# Shaping a nanobody to a DUF6894 protein from Bosea

The target is a DUF6894 domain-containing protein from an unclassified Bosea, and the sequence used here may be just one domain of it. The site combines a strand, its flanking loops and one face of a helix, with both hydrophobic and acidic side chains exposed. Every structure and every effect on binding described here is a computer prediction, with no measurement behind it.

Target sequence: MARFYFDTDDGTAADADDEGVDFPDRESAKNAAHAILAVMIGEKLPISDNIGLRVVVRDEYGRPFYRAGLNLEGAEIPQA

Starting nanobody: EVQLVESGGGLVQAGGSLRLSCVASGITISNGLMAWYRQPPGNERDWVATIIGSVINYADSVKGRFTVSRDNAKNTLYLQMNSLEPEDTATYYCWDYKRNIWGQGTLVTVSS

Predicted complex (target, then binder):
Amino acid sequence: MARFYFDTDDGTAADADDEGVDFPDRESAKNAAHAILAVMIGEKLPISDNIGLRVVVRDEYGRPFYRAGLNLEGAEIPQA
Amino acid sequence: EVQLVESGGGLVQAGGSLRLSCVASGITISNGLMAWYRQPPGNERDWVATIIGSVINYADSVKGRFTVSRDNAKNTLYLQMNSLEPEDTATYYCWDYKRNIWGQGTLVTVSS
Repeated sequence: MARFYFDTDDGTAADADDEGVDFPDRESAKNAAHAILAVMIGEKLPISDNIGLRVVVRDEYGRPFYRAGLNLEGAEIPQA
Repeated sequence: EVQLVESGGGLVQAGGSLRLSCVASGITISNGLMAWYRQPPGNERDWVATIIGSVINYADSVKGRFTVSRDNAKNTLYLQMNSLEPEDTATYYCWDYKRNIWGQGTLVTVSS
């Protein structure tokens, strides 16, 4: 078990995680990063055509070891 | 003001069950990262479980015996504790990661 840190960026603000969260292992922390992205995208919909979300997971020594992201890209379809 | 309030602790015999509640006020806990921790008498606070959206992780010592759930309508996080053992004796705390807020704790005593 170790404490992991989840640094996030939603395209307008970066948020460095000073607190951390305990998980059994790195695999659990990577799965948590995916869950965090899902929560972030749910909070931003539906106000933008373009959303870029990123998370970087750091281990208990502060070293990054995993990153993940989500992108939403929308566009109007021209009408005749 | 933002608060987390635990309840449901008490004295129970080994093999028994308890359900703890953590009621949040001033914040919505619907999909956020929350956790249960416990502090055995005279010991450090230990991680029990974490929930993020629908994803739940448990400490090995409680896996298969404890279940986390949340009720968004009641803004409440639950910990169902089954097959309780004397080693589960502790004060149980809920925690909101985003705001770094702890509840006051609820005492669980498991007697043999």

Residues are numbered sequentially along each chain, without an antibody numbering scheme. All mutations are in the binder, and each mutant is built from and compared with the reference, the best design so far.

At the start, the binder's CDR2 lies against target F23 on the strand and A32, A35 and I36 on the helix. CDR1 and CDR3 meet target V21, and CDR3 also reaches the acidic loop residues D17 and E19. From the framework, binder Y37 hydrogen-bonds to target D22, while binder W47 rests on target M1, D22 and P24.

## The CDR loops across strand and helix

What happens when T50D and V55E put two acids into CDR2, where T50 rests on target F23 and V55 on target A35? Computed binding goes down sharply, and the mutant has no reliable docked structure. Burying carboxylates against nonpolar groups is probably costly, especially on an already acidic target, though either mutation could be responsible.

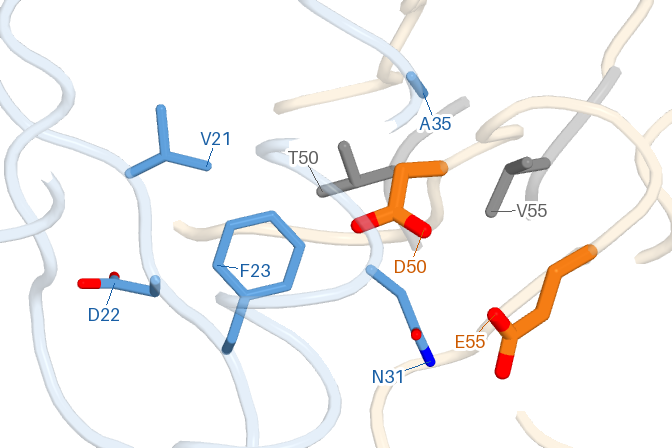
T50D and V55E near target F23 and A35, with old side chains in gray, new ones in orange and target residues in blue. Only one of the repeated predictions is pictured each time, with dashes for its possible hydrogen bonds; the text counts only contacts that most of the models share.

How does the binder respond to I52W with Y97L? I52 sits on target A32, A35 and I36, while Y97 lies against target D17 and V21 and hydrogen-bonds to D17. The pair is predicted to be very damaging, leaving no trustworthy pose. Tryptophan may crowd the helix, and leucine cannot supply the hydrogen bond, but the two effects cannot be separated.

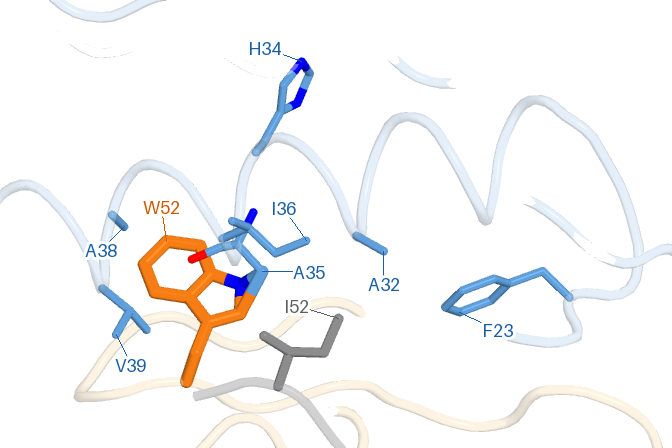
I52W beside target A32, A35 and I36.

Suppose Y97L comes with L33V instead, so that both mutations alter side chains touching target V21: what then? This mutant is predicted to bind far worse, and its placement is uncertain. Both replacements are smaller and may leave V21 poorly covered. Y97L is common to this mutant and the previous one, which makes it a suspect without proving the case.

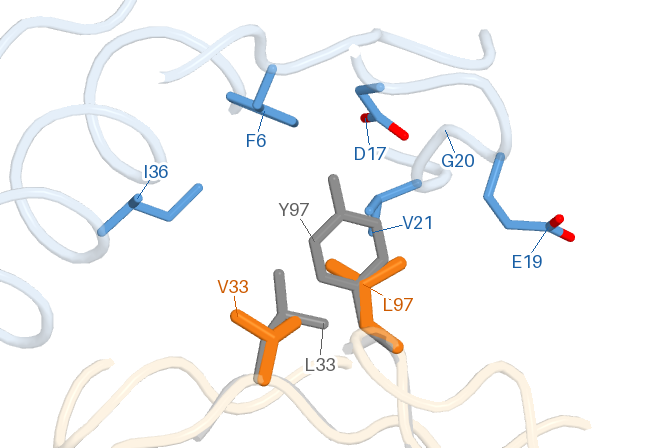
Y97L and L33V, overlaid on the reference pose, near target D17 and V21.

What about Y58M with W95V, given that Y58 only grazes target P24 and W95 lies on target E19 and V21? The predicted effect is strongly negative, with no dependable model of the complex. Trading a broad indole for a small valine plausibly leaves a gap over the strand, although the methionine may contribute too.

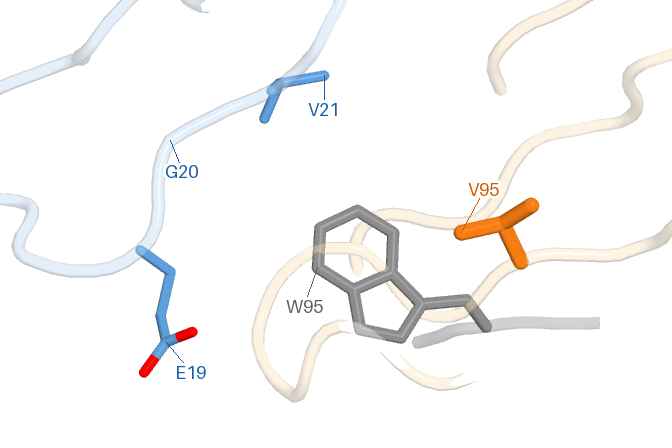
W95V beside target E19, G20 and V21.

## Around the target's F23

Since the target is acidic, how does T50R alone fare in place of the threonine resting on target F23? It is predicted to weaken binding greatly, and no convincing pose emerges. Target D22 is nearby, but a long, charged side chain probably cannot fit here, whatever the attraction.

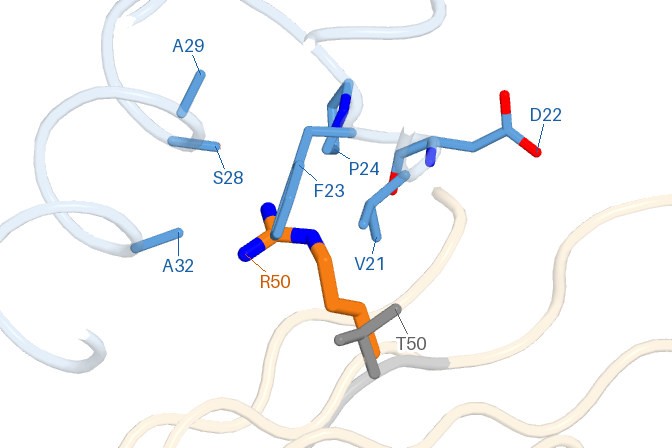
T50R, overlaid on the reference pose, near target D22 and F23.

And T50I, which offers the same target ring a hydrophobic neighbour that branches as threonine does? Computed binding again falls steeply, without a reliable pose. Isoleucine is larger than threonine and lacks its hydroxyl. Together, the replacements at position 50 suggest a tight spot suited to a small, neutral, polar residue.

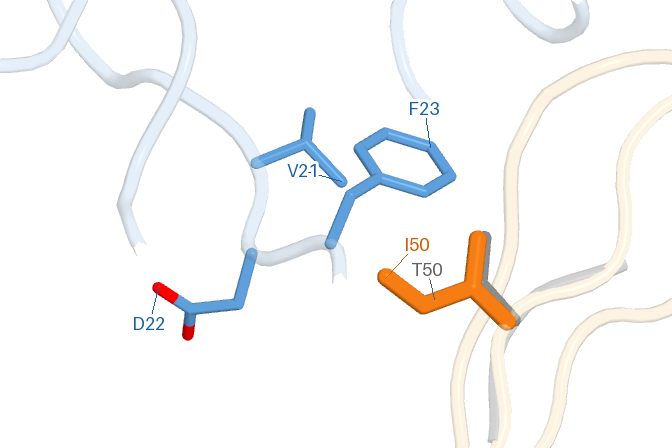
T50I, overlaid on the reference pose, near target V21, D22 and F23.

Binder N57 also touches target F23, so what does N57Y do? This mutant is predicted to bind better and becomes the reference. The tyrosine keeps the F23 contact, extends to target S28 and A32, and hydrogen-bonds to the backbone of A32. There appears to be room here for a ring that spans strand and helix, a surface asparagine is too short to cover.

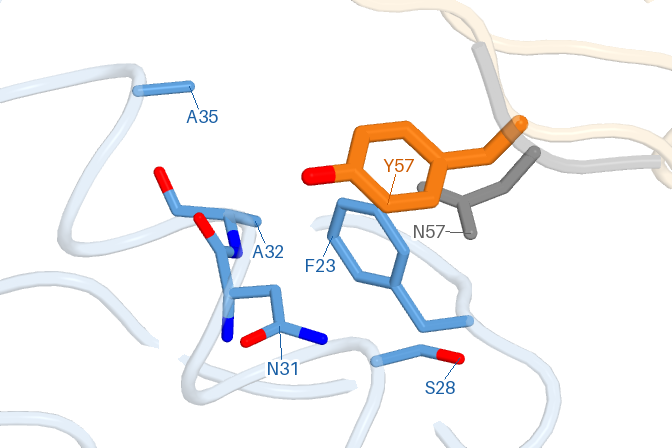
N57Y among target F23, S28 and A32.

## The acidic loop and the helix face

With N57Y in place, what follows from Y97E and N100D? Y97 hydrogen-bonds to target D17, and N100 does the same with target E19. The predicted effect is heavily negative, and the binder has no settled position. Each mutation sets a carboxylate opposite another, so repulsion is a likely cause, perhaps compounded by losing the ring over target V21.

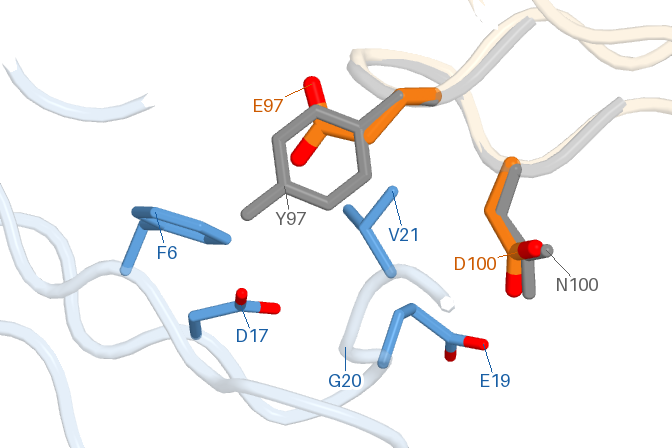
Y97E and N100D, overlaid on the reference pose, facing target D17 and E19.

Next, G53 just brushes target V39, and Y97 still spans target D17 and V21: how do G53L and Y97L fare together? They are predicted to be severely damaging, and no credible pose is found. Y97L has now accompanied a steep drop with each of its partners, which suggests that leucine poorly replaces a hydrogen-bonding ring. We learn little about G53L itself.

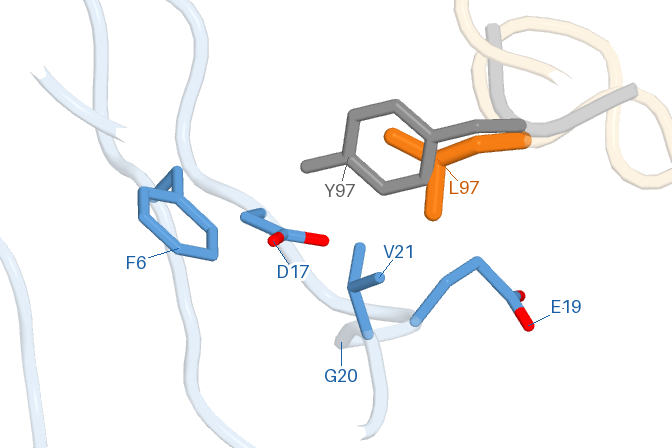
Y97L, overlaid on the reference pose, near target D17 and V21.

What do I52M and N100H make of the helix contact at target A32, A35 and I36 and the hydrogen bond to target E19? Computed binding goes down a long way, though this time there is a pose to inspect. M52 keeps target A32 and A35 and adds F23 and N31, but leaves I36. H100 merely skims target D17 and E19, and the hydrogen bond is gone.

Elsewhere, binder Y97 loses its hydrogen bond to target D17. Binder Y57 gives up target A32 for a contact with P24 and a hydrogen bond to N31, and binder L33 picks up target I36. The new contacts apparently cannot compensate for a loosened hold on the acidic loop, but neither mutation can be singled out.

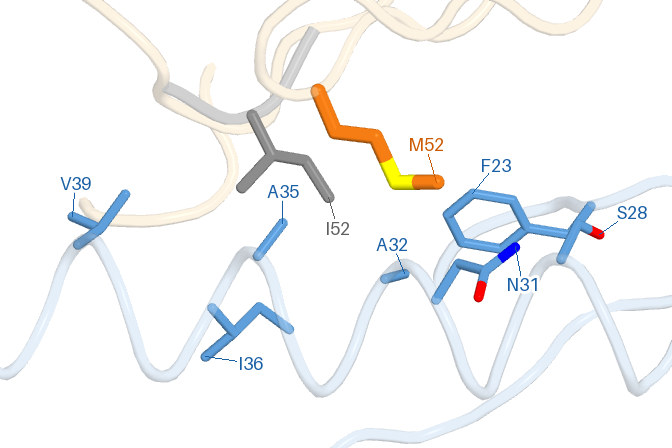
I52M near target F23, N31, A32, A35 and I36.

What does a single methyl group matter, if I52V trims the side chain lying on target A32, A35 and I36? The mutant is predicted to bind worse, though the drop is less drastic than the previous one. V52 keeps A32 and A35 but no longer reaches I36. Binder Y57 trades target A32 for P24 and a hydrogen bond to the S28 backbone, and binder K98 gains a salt bridge to target E43. The net loss suggests that isoleucine's length and shape suit this patch.

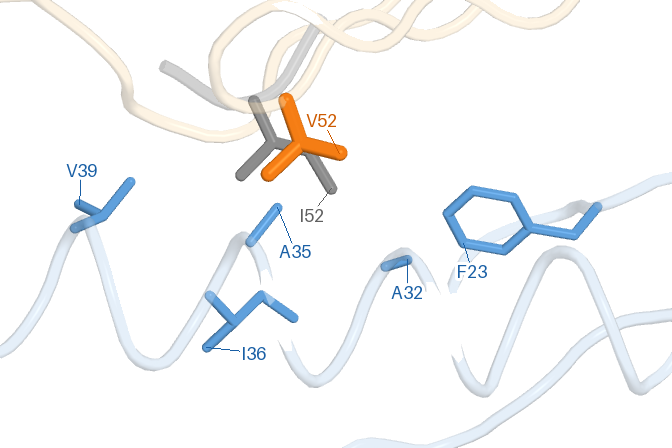
I52V beside target A32, A35 and I36.

How about G53N with N100L, changing the glycine at the edge of target V39 and the asparagine bonded to target E19? The pair is predicted to weaken binding markedly, and the docking is unreliable. Leucine has no hydrogen-bond donor in its side chain to offer E19, which is a plausible explanation, though G53N is untested alone.

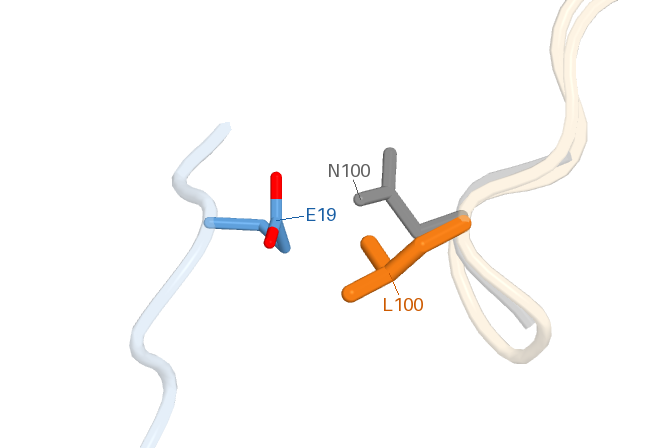
N100L, overlaid on the reference pose, next to target E19.

What if Y57N and Y97E replace two tyrosines, the first on target F23, S28 and A32, the second on target D17 and V21? Computed binding plunges, with no dependable pose. Y57N undoes an earlier predicted gain, but the starting design docks with asparagine there. Much of the loss may therefore come from placing glutamate beside target D17.

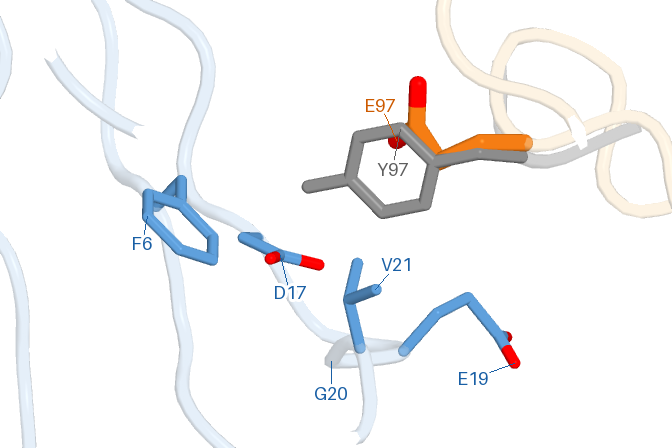
Y97E, overlaid on the reference pose, near target D17, E19 and V21.

## The centre and rim of the site

At the glycine that brushes target V39 and the tyrosine that holds target D17 and V21, what do G53R and Y97W bring? The combination is predicted to be advantageous, and both mutations enter the reference. R53 lies along target A35, A38 and V39. W97 retains V21 and the hydrogen bond to D17 while reaching target F6 and I36.

Binder T50 also gains a hydrogen bond to the backbone of target D22, binder W47 meets target F23, and binder Y57 meets target P24. Both I52 and Y57 of the binder let go of target A32, hydrogen bond included. The indole probably fills more hydrophobic space while still donating to D17, and arginine's long stem can cover the helix, but the credit belongs to the pair.

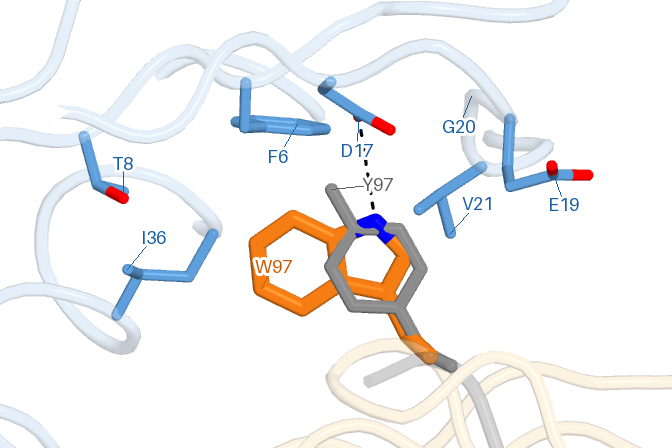
Y97W among target F6, D17, V21 and I36.

Now consider S30G and Y58F: what happens when S30 has no steady target contact and Y58 only grazes target P24? The predicted effect is positive, and both mutations are carried into the reference. G30 still makes no steady contact, and F58 remains a glancing neighbour of P24. The contacts do not explain the gain or show which mutation matters.

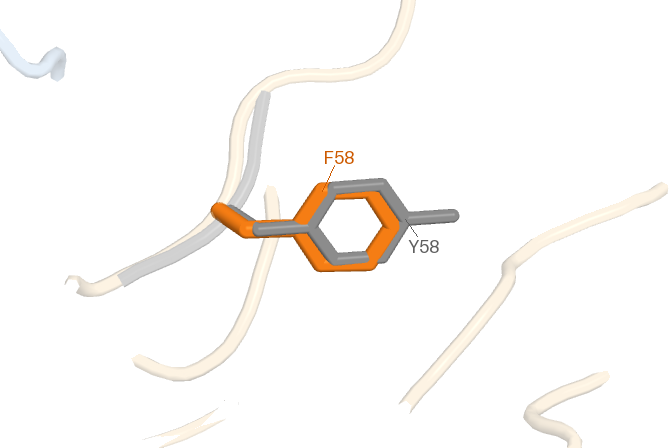
Y58F, with no target residue close enough to be drawn.

What comes of Y57S with N100L, when Y57 now rests on target F23, P24 and S28, and N100 is bonded to target E19? This mutant is predicted to bind much worse and has no reliable pose, so the reference stands. Serine cannot cover the tyrosine's surface and leucine cannot hydrogen-bond to E19, so either or both may be at fault.

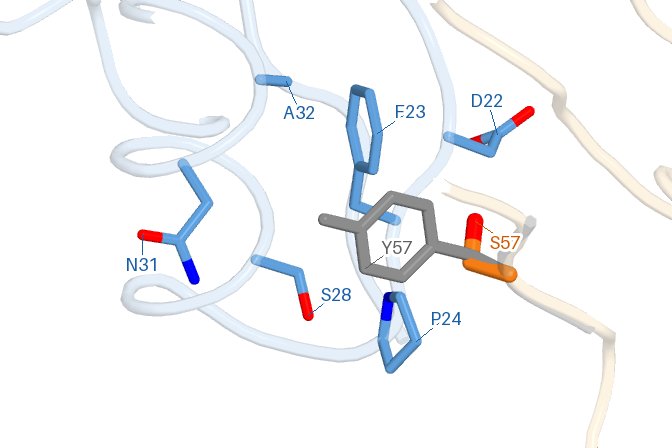
Y57S, overlaid on the reference pose, near target F23, P24 and S28.

## What the target asks of a binder

The best design carries S30G, G53R, N57Y, Y58F and Y97W. It is predicted to bind far better than the starting nanobody, and its interface is modelled with confidence.

Final nanobody: EVQLVESGGGLVQAGGSLRLSCVASGITIGNGLMAWYRQPPGNERDWVATIIRSVIYFADSVKGRFTVSRDNAKNTLYLQMNSLEPEDTATYYCWDWKRNIWGQGTLVTVSS

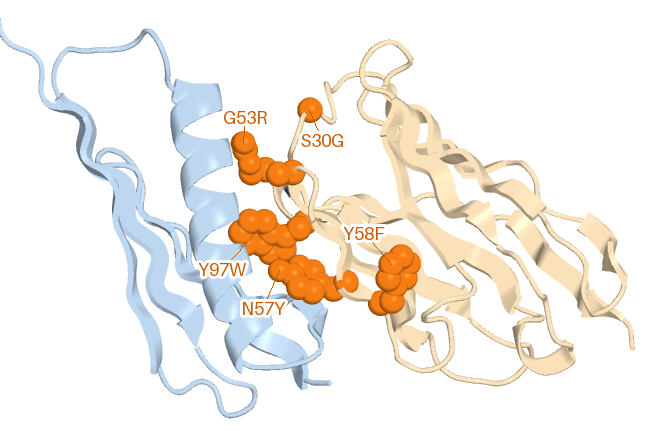
The final complex, with the target in pale blue, the binder in pale orange and side chains that differ from the start as orange spheres.

The predictions favor broad coverage of the target's strand and helix. Binder L33, W95 and W97 gather around target V21, while binder W47, T50 and Y57 surround target F23. Position 57 suits tyrosine, and position 50 appears to need something as small and polar as threonine. On the helix, the models prefer isoleucine at binder position 52, against target A35 and I36. They also favor R53 along target A38 and V39, though it was tested only together with W97.

The target's acids are met by hydrogen-bond donors and a positive charge: binder W97 pairs with target D17, N100 with target E19, Y37 with target D22, and K98 with target E43. Position 97 seems to need an aromatic ring that can also donate a hydrogen bond.

The predictions argue against enlarging binder T50 or shortening I52. With less certainty, because those mutations came in pairs, they also discourage adding acids to this interface, shrinking the aromatic residues at binder positions 57, 95 and 97, and putting leucine opposite target D17 or E19.